Client: Which surface does my minibinder cover on its target, a putative thioesterase domain protein from Zooshikella?

Target: MKLAIAQELDAYLHSNIPLIAAMQIEVCYFDGKCLRLSAPLAVNVNDKHTAFGGSIATLATITGWAMATLLAKQASGPNQVVIAESKLRYLKPITDDFFAECLRPEDSDLDEFCHDLNVKSTAKLILPVQVKQDNKLTAEFTGTYVASVKTPPANGA

Starting binder: SESREEYLERRARELDAMFAWLMRNAERIMERAGRGKVDPDHARHFAADVREFLRELRKYLREVAQ

Here is the predicted structure of the unmutated complex.
């Protein structure tokens, strides 16, 4: 049920990343292909009254991270996802509330990711994220995410 | 294994969480609409999510009645 996935992601983000609440990030929807997260301008303004570049980068980073995490969970269950590198190109100033969209990767890329994660316990996924205001592109982001299978603790209990 | 009572309680909690999340989305859409800034894609996805919720709620109510 895609509704449950989006709601559970929103709850997870708010429970585990304090910055989510500070930026007022919300999960808008996930329809199985497109994941959209939003942020309001008001708490994310810079000294020029447009969106702060750091907030734009953070929203894009988290959106790609969330997609990678959902895909890793589907592929091999419990996982950890970190960003290894990113590139962000600012195209236009953001002057109102804004959102980031990440698309599910093509099946060939996803199959490779799932294979590596299941066989090697670690996998990379490169995800484009588009940042928009009023459905117009304002920034382009690409993140390289590394997923790892969680290993149960072996601390000799 | 999960008992009928445990199942129904879990489903109720899941529906409550979905309801709260949908209400936040509705409020954001309403606020933007009040400023003349309707996002058709967000509104369409919201309507689809509400439809899915209503189907799950009807299923739950039928299960409670059995």

Consultant: It covers the target's first helix around Leu3 and Gln7, the strand from Glu26 to Tyr29, and acidic loops carrying Asp96, Asp97 and Asp134. The binder contributes two helices and their connecting loop. All structures here are computer models, and every binding outcome is a prediction from them.

Client: Judge the variant with W21L, R28E and K37R: does binding drop?

Consultant: Yes, predicted binding drops sharply. On the binder's first helix, Trp21 lies against the target's Leu3, Ala6, Gln7 and Asp10 and hydrogen-bonds to the Val27 backbone. The smaller leucine reaches only Ala6 and Gln7. Binder Glu28 turns a salt bridge with target Glu26 into a meeting of like charges, while Arg37 keeps the loop's bridges. Lost packing and repulsion probably both hurt.

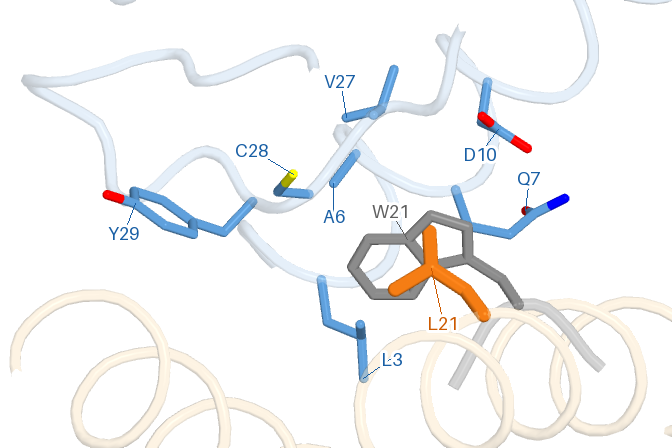
W21L near target Leu3, Ala6, Gln7 and Asp10, with the old side chain gray, the new one orange and target residues blue. Throughout, dashed lines are the polar contacts of just the one model drawn; the text follows the consensus of the predictions, so the two can differ.

Client: What is the impact of A17K, R35K and D39N?

Consultant: Predicted binding strength falls steeply. Binder Arg35 pairs with target Asp96 and Asp97, but the shorter lysine finds no stable partner. In the binder's loop, neutral Asn39 keeps the hydrogen bond to target Asn135 and loses the bridge to Arg36. Binder position 17 grazes Gln7 either way. The missing charge pairs are plausible causes.

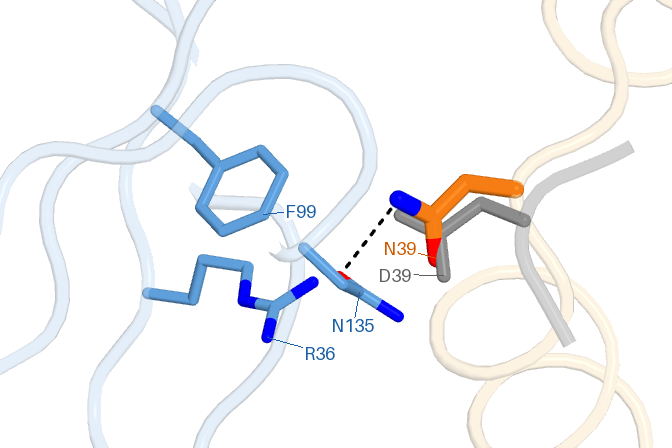
D39N beside target Arg36, Phe99 and Asn135.

Client: Where does the W21F and R24K variant stand against the running best?

Consultant: Ahead, by prediction, so both replacements carry forward. Binder Phe21 gives up tryptophan's hydrogen bond but covers the same target residues and also rests against Val27. Lys24 keeps the bridge to target Asp10 and drops the one to Glu26. The compact ring may fit better, though neither replacement is tested alone.

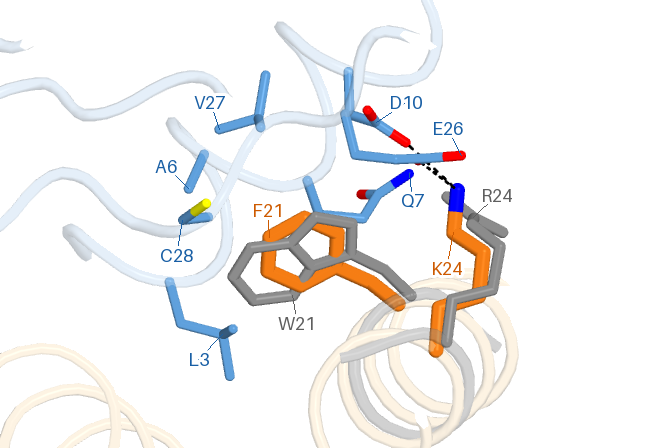
W21F and R24K with target Leu3, Gln7, Asp10, Glu26 and Val27.

Client: Could K24R, N25Q and E27R boost binding?

Consultant: No, predicted binding stays level, and the running best stands. Binder Arg24 bridges to target Asp10 as lysine does, and binder position 27 has no lasting contact. Unlike asparagine, the longer Gln25 hydrogen-bonds to the target's Val27 backbone and presses on Cys28, yet no net gain follows.

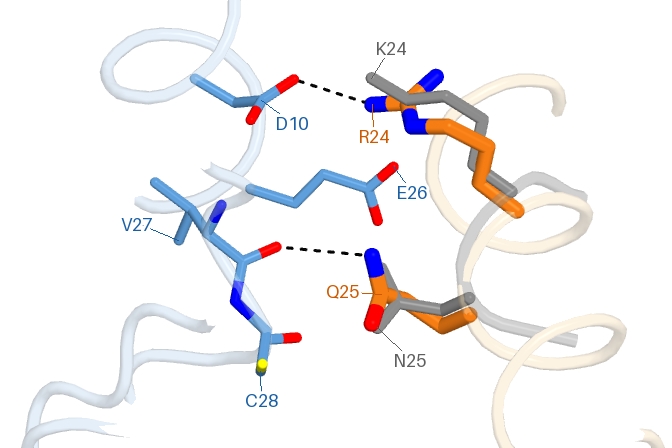
K24R and N25Q near target Asp10, Glu26, Val27 and Cys28.

Client: Does binding drop with L22D, R28D and E52Q?

Consultant: Yes, heavily in the prediction. Binder Leu22 packs against target Leu3, a hydrophobic contact that aspartate abandons. Asp28 puts negative charge beside the target's Glu26. On the binder's second helix, Glu52 touches target Met1 and Leu3 and hydrogen-bonds to the Lys2 and Leu3 backbone, whereas glutamine holds none of this. Any of these losses could contribute.

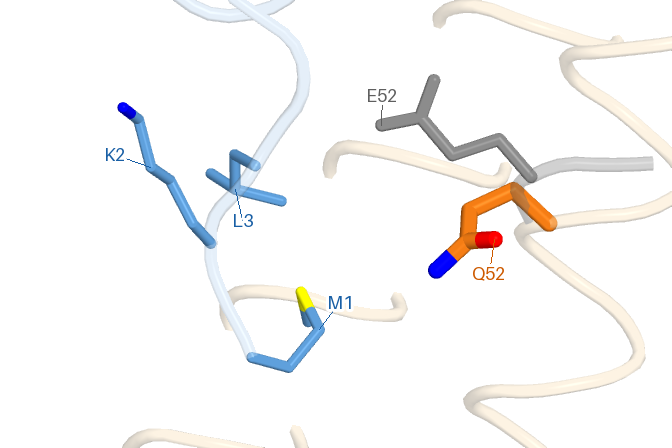
E52Q beside target Met1, Lys2 and Leu3.

Client: Identify the effect of A17Q, L22Y and F53L.

Consultant: Predicted binding decreases. Binder Tyr22 loses leucine's contact with target Leu3, and Gln17 only brushes Gln7, where alanine sits snugly. Binder Leu53 meets Leu3 more closely than phenylalanine does, apparently without compensating. Leucine seems to suit position 22 better than a bulky ring.

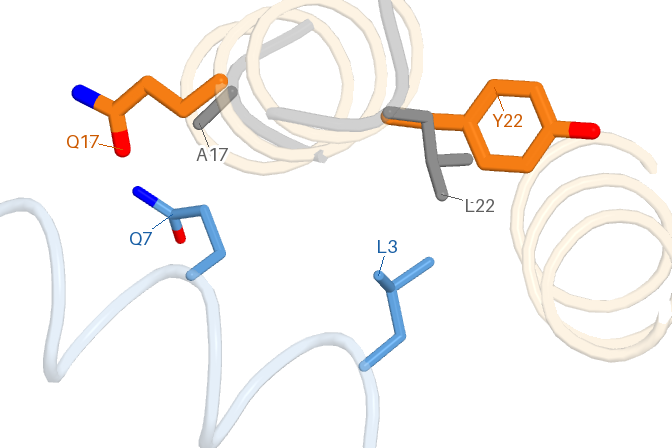
A17Q and L22Y near target Leu3 and Gln7.

Client: How does F21H with K24E compare with the running best?

Consultant: It is predicted to fall behind. The binder's smaller, more polar His21 keeps target Gln7 and Val27 but lets go of Leu3, Ala6 and Asp10. Glu24 trades a salt bridge for likely repulsion from the target's Asp10 and Glu26.

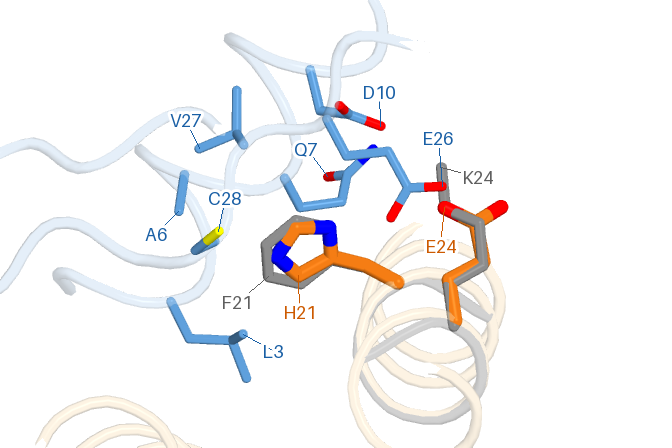
F21H and K24E with target Leu3, Gln7, Asp10, Glu26 and Val27.

Client: Might K37R, H42M and E56P strengthen binding?

Consultant: No, they are expected to weaken it. Binder Arg37 keeps the bridges to target Asp96 and Asp134, though not lysine's packing against Asp96. Met42 lies on target Cys28 and Tyr29 as histidine does. Pro56 largely loses glutamate's contact with target Met1, and since proline lacks a backbone amide hydrogen, it may also disturb the binder's second helix.

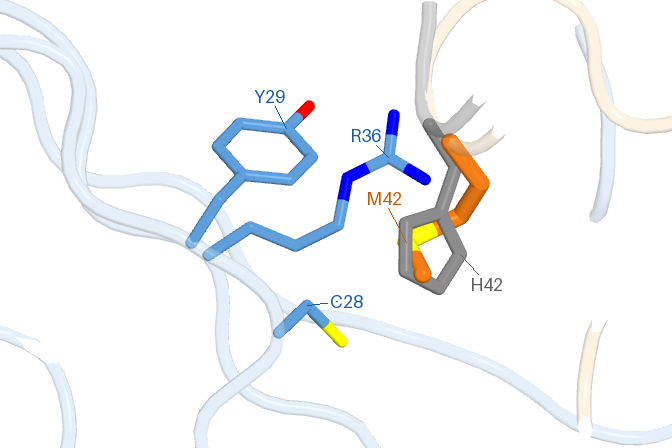
H42M beside target Cys28, Tyr29 and Arg36.

Client: Judge A17E, F21A and K37M: is binding reduced?

Consultant: Yes, predicted binding is far worse, and the model cannot place the binder reliably, so the new contacts are unknown. Chemically, alanine removes binder Phe21's broad ring, methionine removes the charge pairing Lys37 with target Asp96 and Asp134, and Glu17 adds a charge by target Gln7. Their shares cannot be separated.

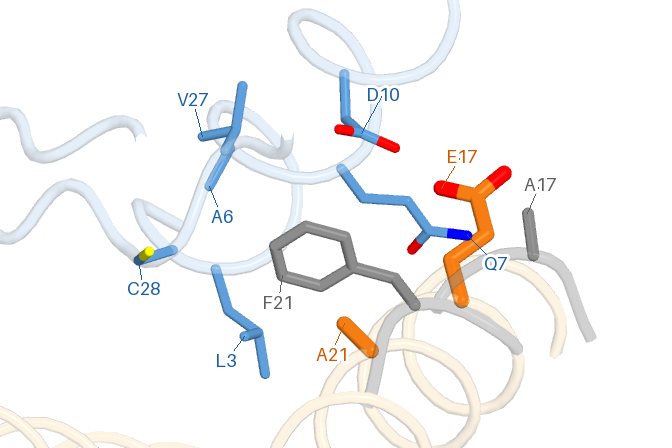
F21A and A17E with target Leu3, Ala6, Gln7, Asp10 and Val27.

Client: What do F21S and E52Q do to binding strength?

Consultant: They bring a large predicted decrease. Of the patch phenylalanine covers, binder Ser21 touches only target Gln7. Gln52 just skims target Met1, Lys2 and Leu3, without glutamate's backbone hydrogen bonds. A carboxylate probably suits the exposed amide groups at this helix's start better than a neutral side chain does.

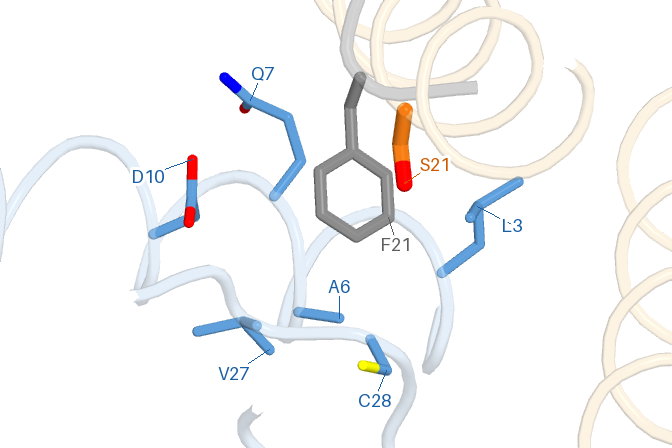
F21S near target Leu3, Ala6, Gln7, Asp10 and Val27.

Client: Where do N25K, R28K and E56Y leave the binder?

Consultant: Behind the running best in predicted binding. Binder Lys25 gains contact with target Cys28, Lys28 retains the Glu26 bridge, and Tyr56 still meets Met1. These contacts don't explain the decline, although the neighboring binder Lys24 loses its bridge to target Asp10, perhaps because the lysines crowd each other.

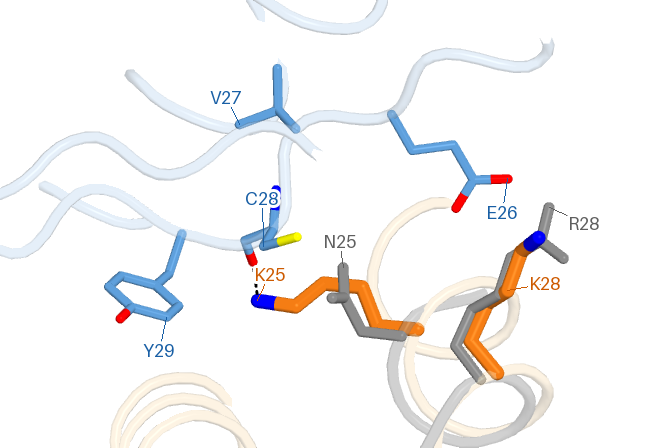
N25K and R28K beside target Glu26, Val27, Cys28 and Tyr29.

Client: Could A17R, D49E and E52Y improve binding?

Consultant: No, they likely reduce it, according to the model. Binder Arg17 and Glu49 preserve contacts with target Gln7 and Leu3, respectively. Tyr52 still packs against target Met1 and Leu3, but hydrogen-bonds to the backbone of Met1 instead of Lys2 and Leu3. Binder Arg28 also loses Glu26, and Glu56 loses Met1, so the bulkier side chains may shift the fit.

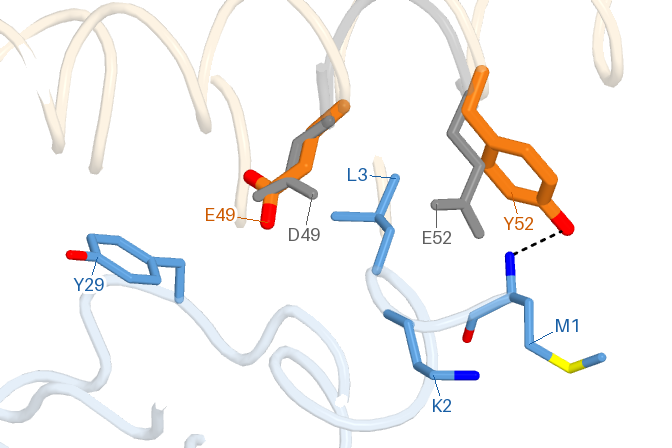
E52Y and D49E near target Met1, Lys2, Leu3 and Tyr29.

Client: Does binding fall with M18L and D41E?

Consultant: No, predicted binding holds steady, and neither replacement is kept. On the binder's first helix, branched Leu18 extends methionine's contact with target Leu3 to Ala4 and Gln7. Binder position 41 stays at the fringe, near target Tyr29 and Arg36. The wider packing brings no evident gain here.

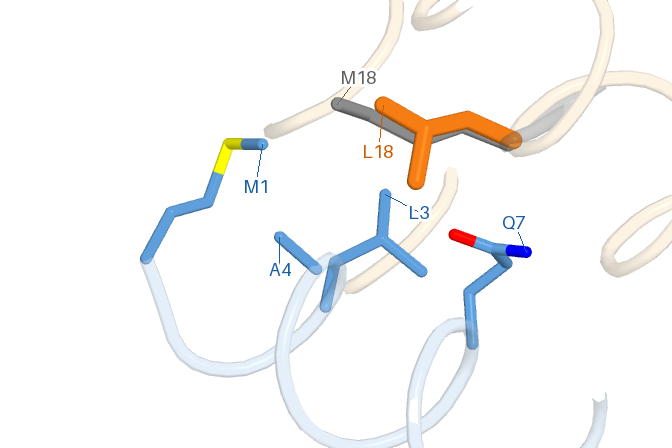
M18L with target Met1, Leu3, Ala4 and Gln7.

Client: Identify the impact of F21Y, F53Y and E56T.

Consultant: Predicted binding is essentially unaffected, so the running best remains. Binder Tyr21 keeps phenylalanine's contacts and adds hydrogen bonds to the target's Val27 and Cys28 backbone. Tyr53 stays marginal at target Leu3, and Thr56 loosens the contact with Met1. Tyrosine looks tolerated at position 21, though a gain and a loss could be canceling.

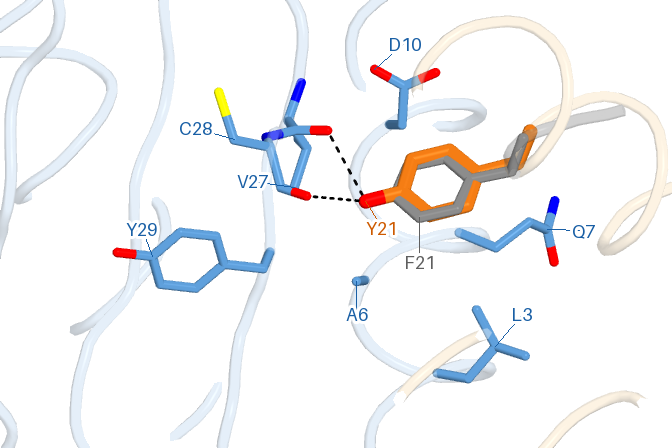
F21Y near target Leu3, Gln7, Asp10, Val27 and Cys28.

Client: Where does the M18L, M30A and V38P variant stand?

Consultant: Ahead in predicted binding, and all three carry forward. Binder Leu18 again spreads across target Leu3, Ala4 and Gln7. Positions 30 and 38 make no steady target contact before or after. Since M18L with D41E is only level, leucine cannot simply take the credit. Ala30 may favor the binder's helix and Pro38 may stiffen its loop, but the contacts don't settle it.

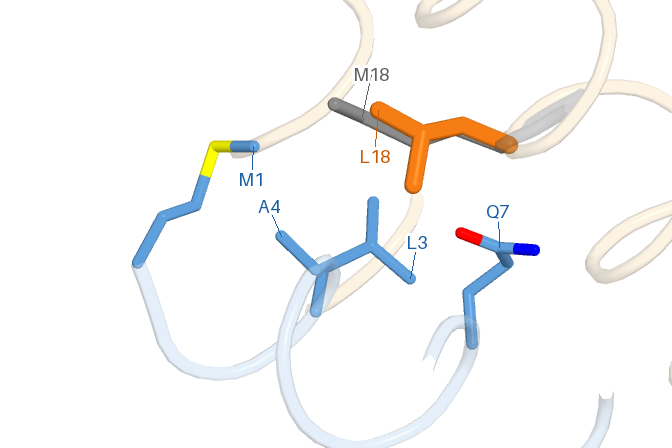
M18L beside target Met1, Leu3, Ala4 and Gln7.

Client: Could L18I, N25Q and D39Y boost binding?

Consultant: No, predicted binding weakens. Binder Ile18 touches the same residues as leucine, and Gln25 adds a hydrogen bond to the target's Val27 backbone. Tyr39 reaches target Phe99 and the Asp97 backbone but forfeits aspartate's bridge to Arg36, while binder Lys24 loses its bridge to Glu26. Those losses may matter, as may isoleucine's lower preference for helices.

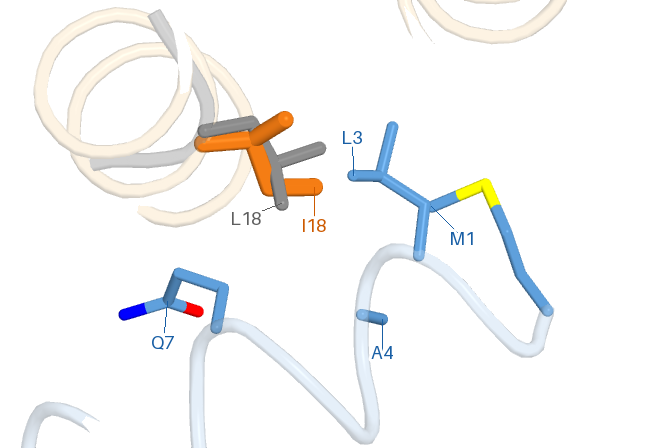
L18I with target Met1, Leu3, Ala4 and Gln7.

Client: Which design comes out best overall?

Consultant: The one carrying M18L, W21F, R24K, M30A and V38P. It is predicted to bind better than the start, with a confidently modeled interface.

Final binder: SESREEYLERRARELDALFAFLMKNAERIAERAGRGKPDPDHARHFAADVREFLRELRKYLREVAQ

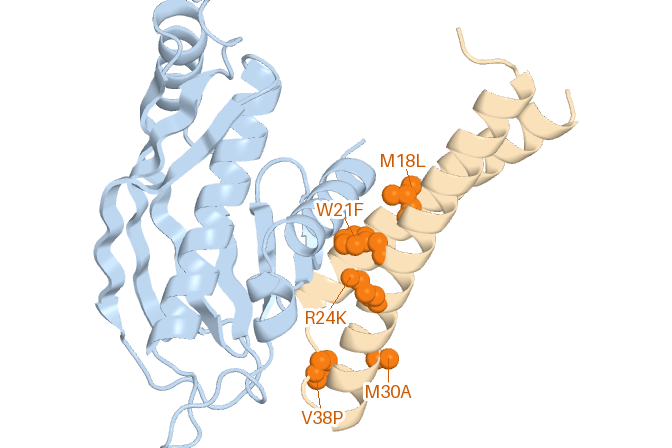
The whole final complex, with the target pale blue, the binder pale orange and side chains that differ from the start as orange spheres.

Client: So what does this target want from a binder?

Consultant: The predictions favor hydrophobic cover around the target's Leu3: phenylalanine or tyrosine at binder position 21, supported by leucine at 22 and leucine or methionine at 18. They favor positive side chains at binder 24 and 28, near target Asp10 and Glu26, and Arg35 and Lys37 facing the acidic loops. Binder Asp39 suits target Arg36, Glu52 suits the start of the target's first helix, and His42 and His45 cover Tyr29.

They disfavor small or nonaromatic residues at binder 21, histidine there too, acids at 24 or 28, and giving up Leu22, Asp39 or Glu52. Because replacements come in groups, each preference is an inference, and added contacts do not guarantee better predicted binding.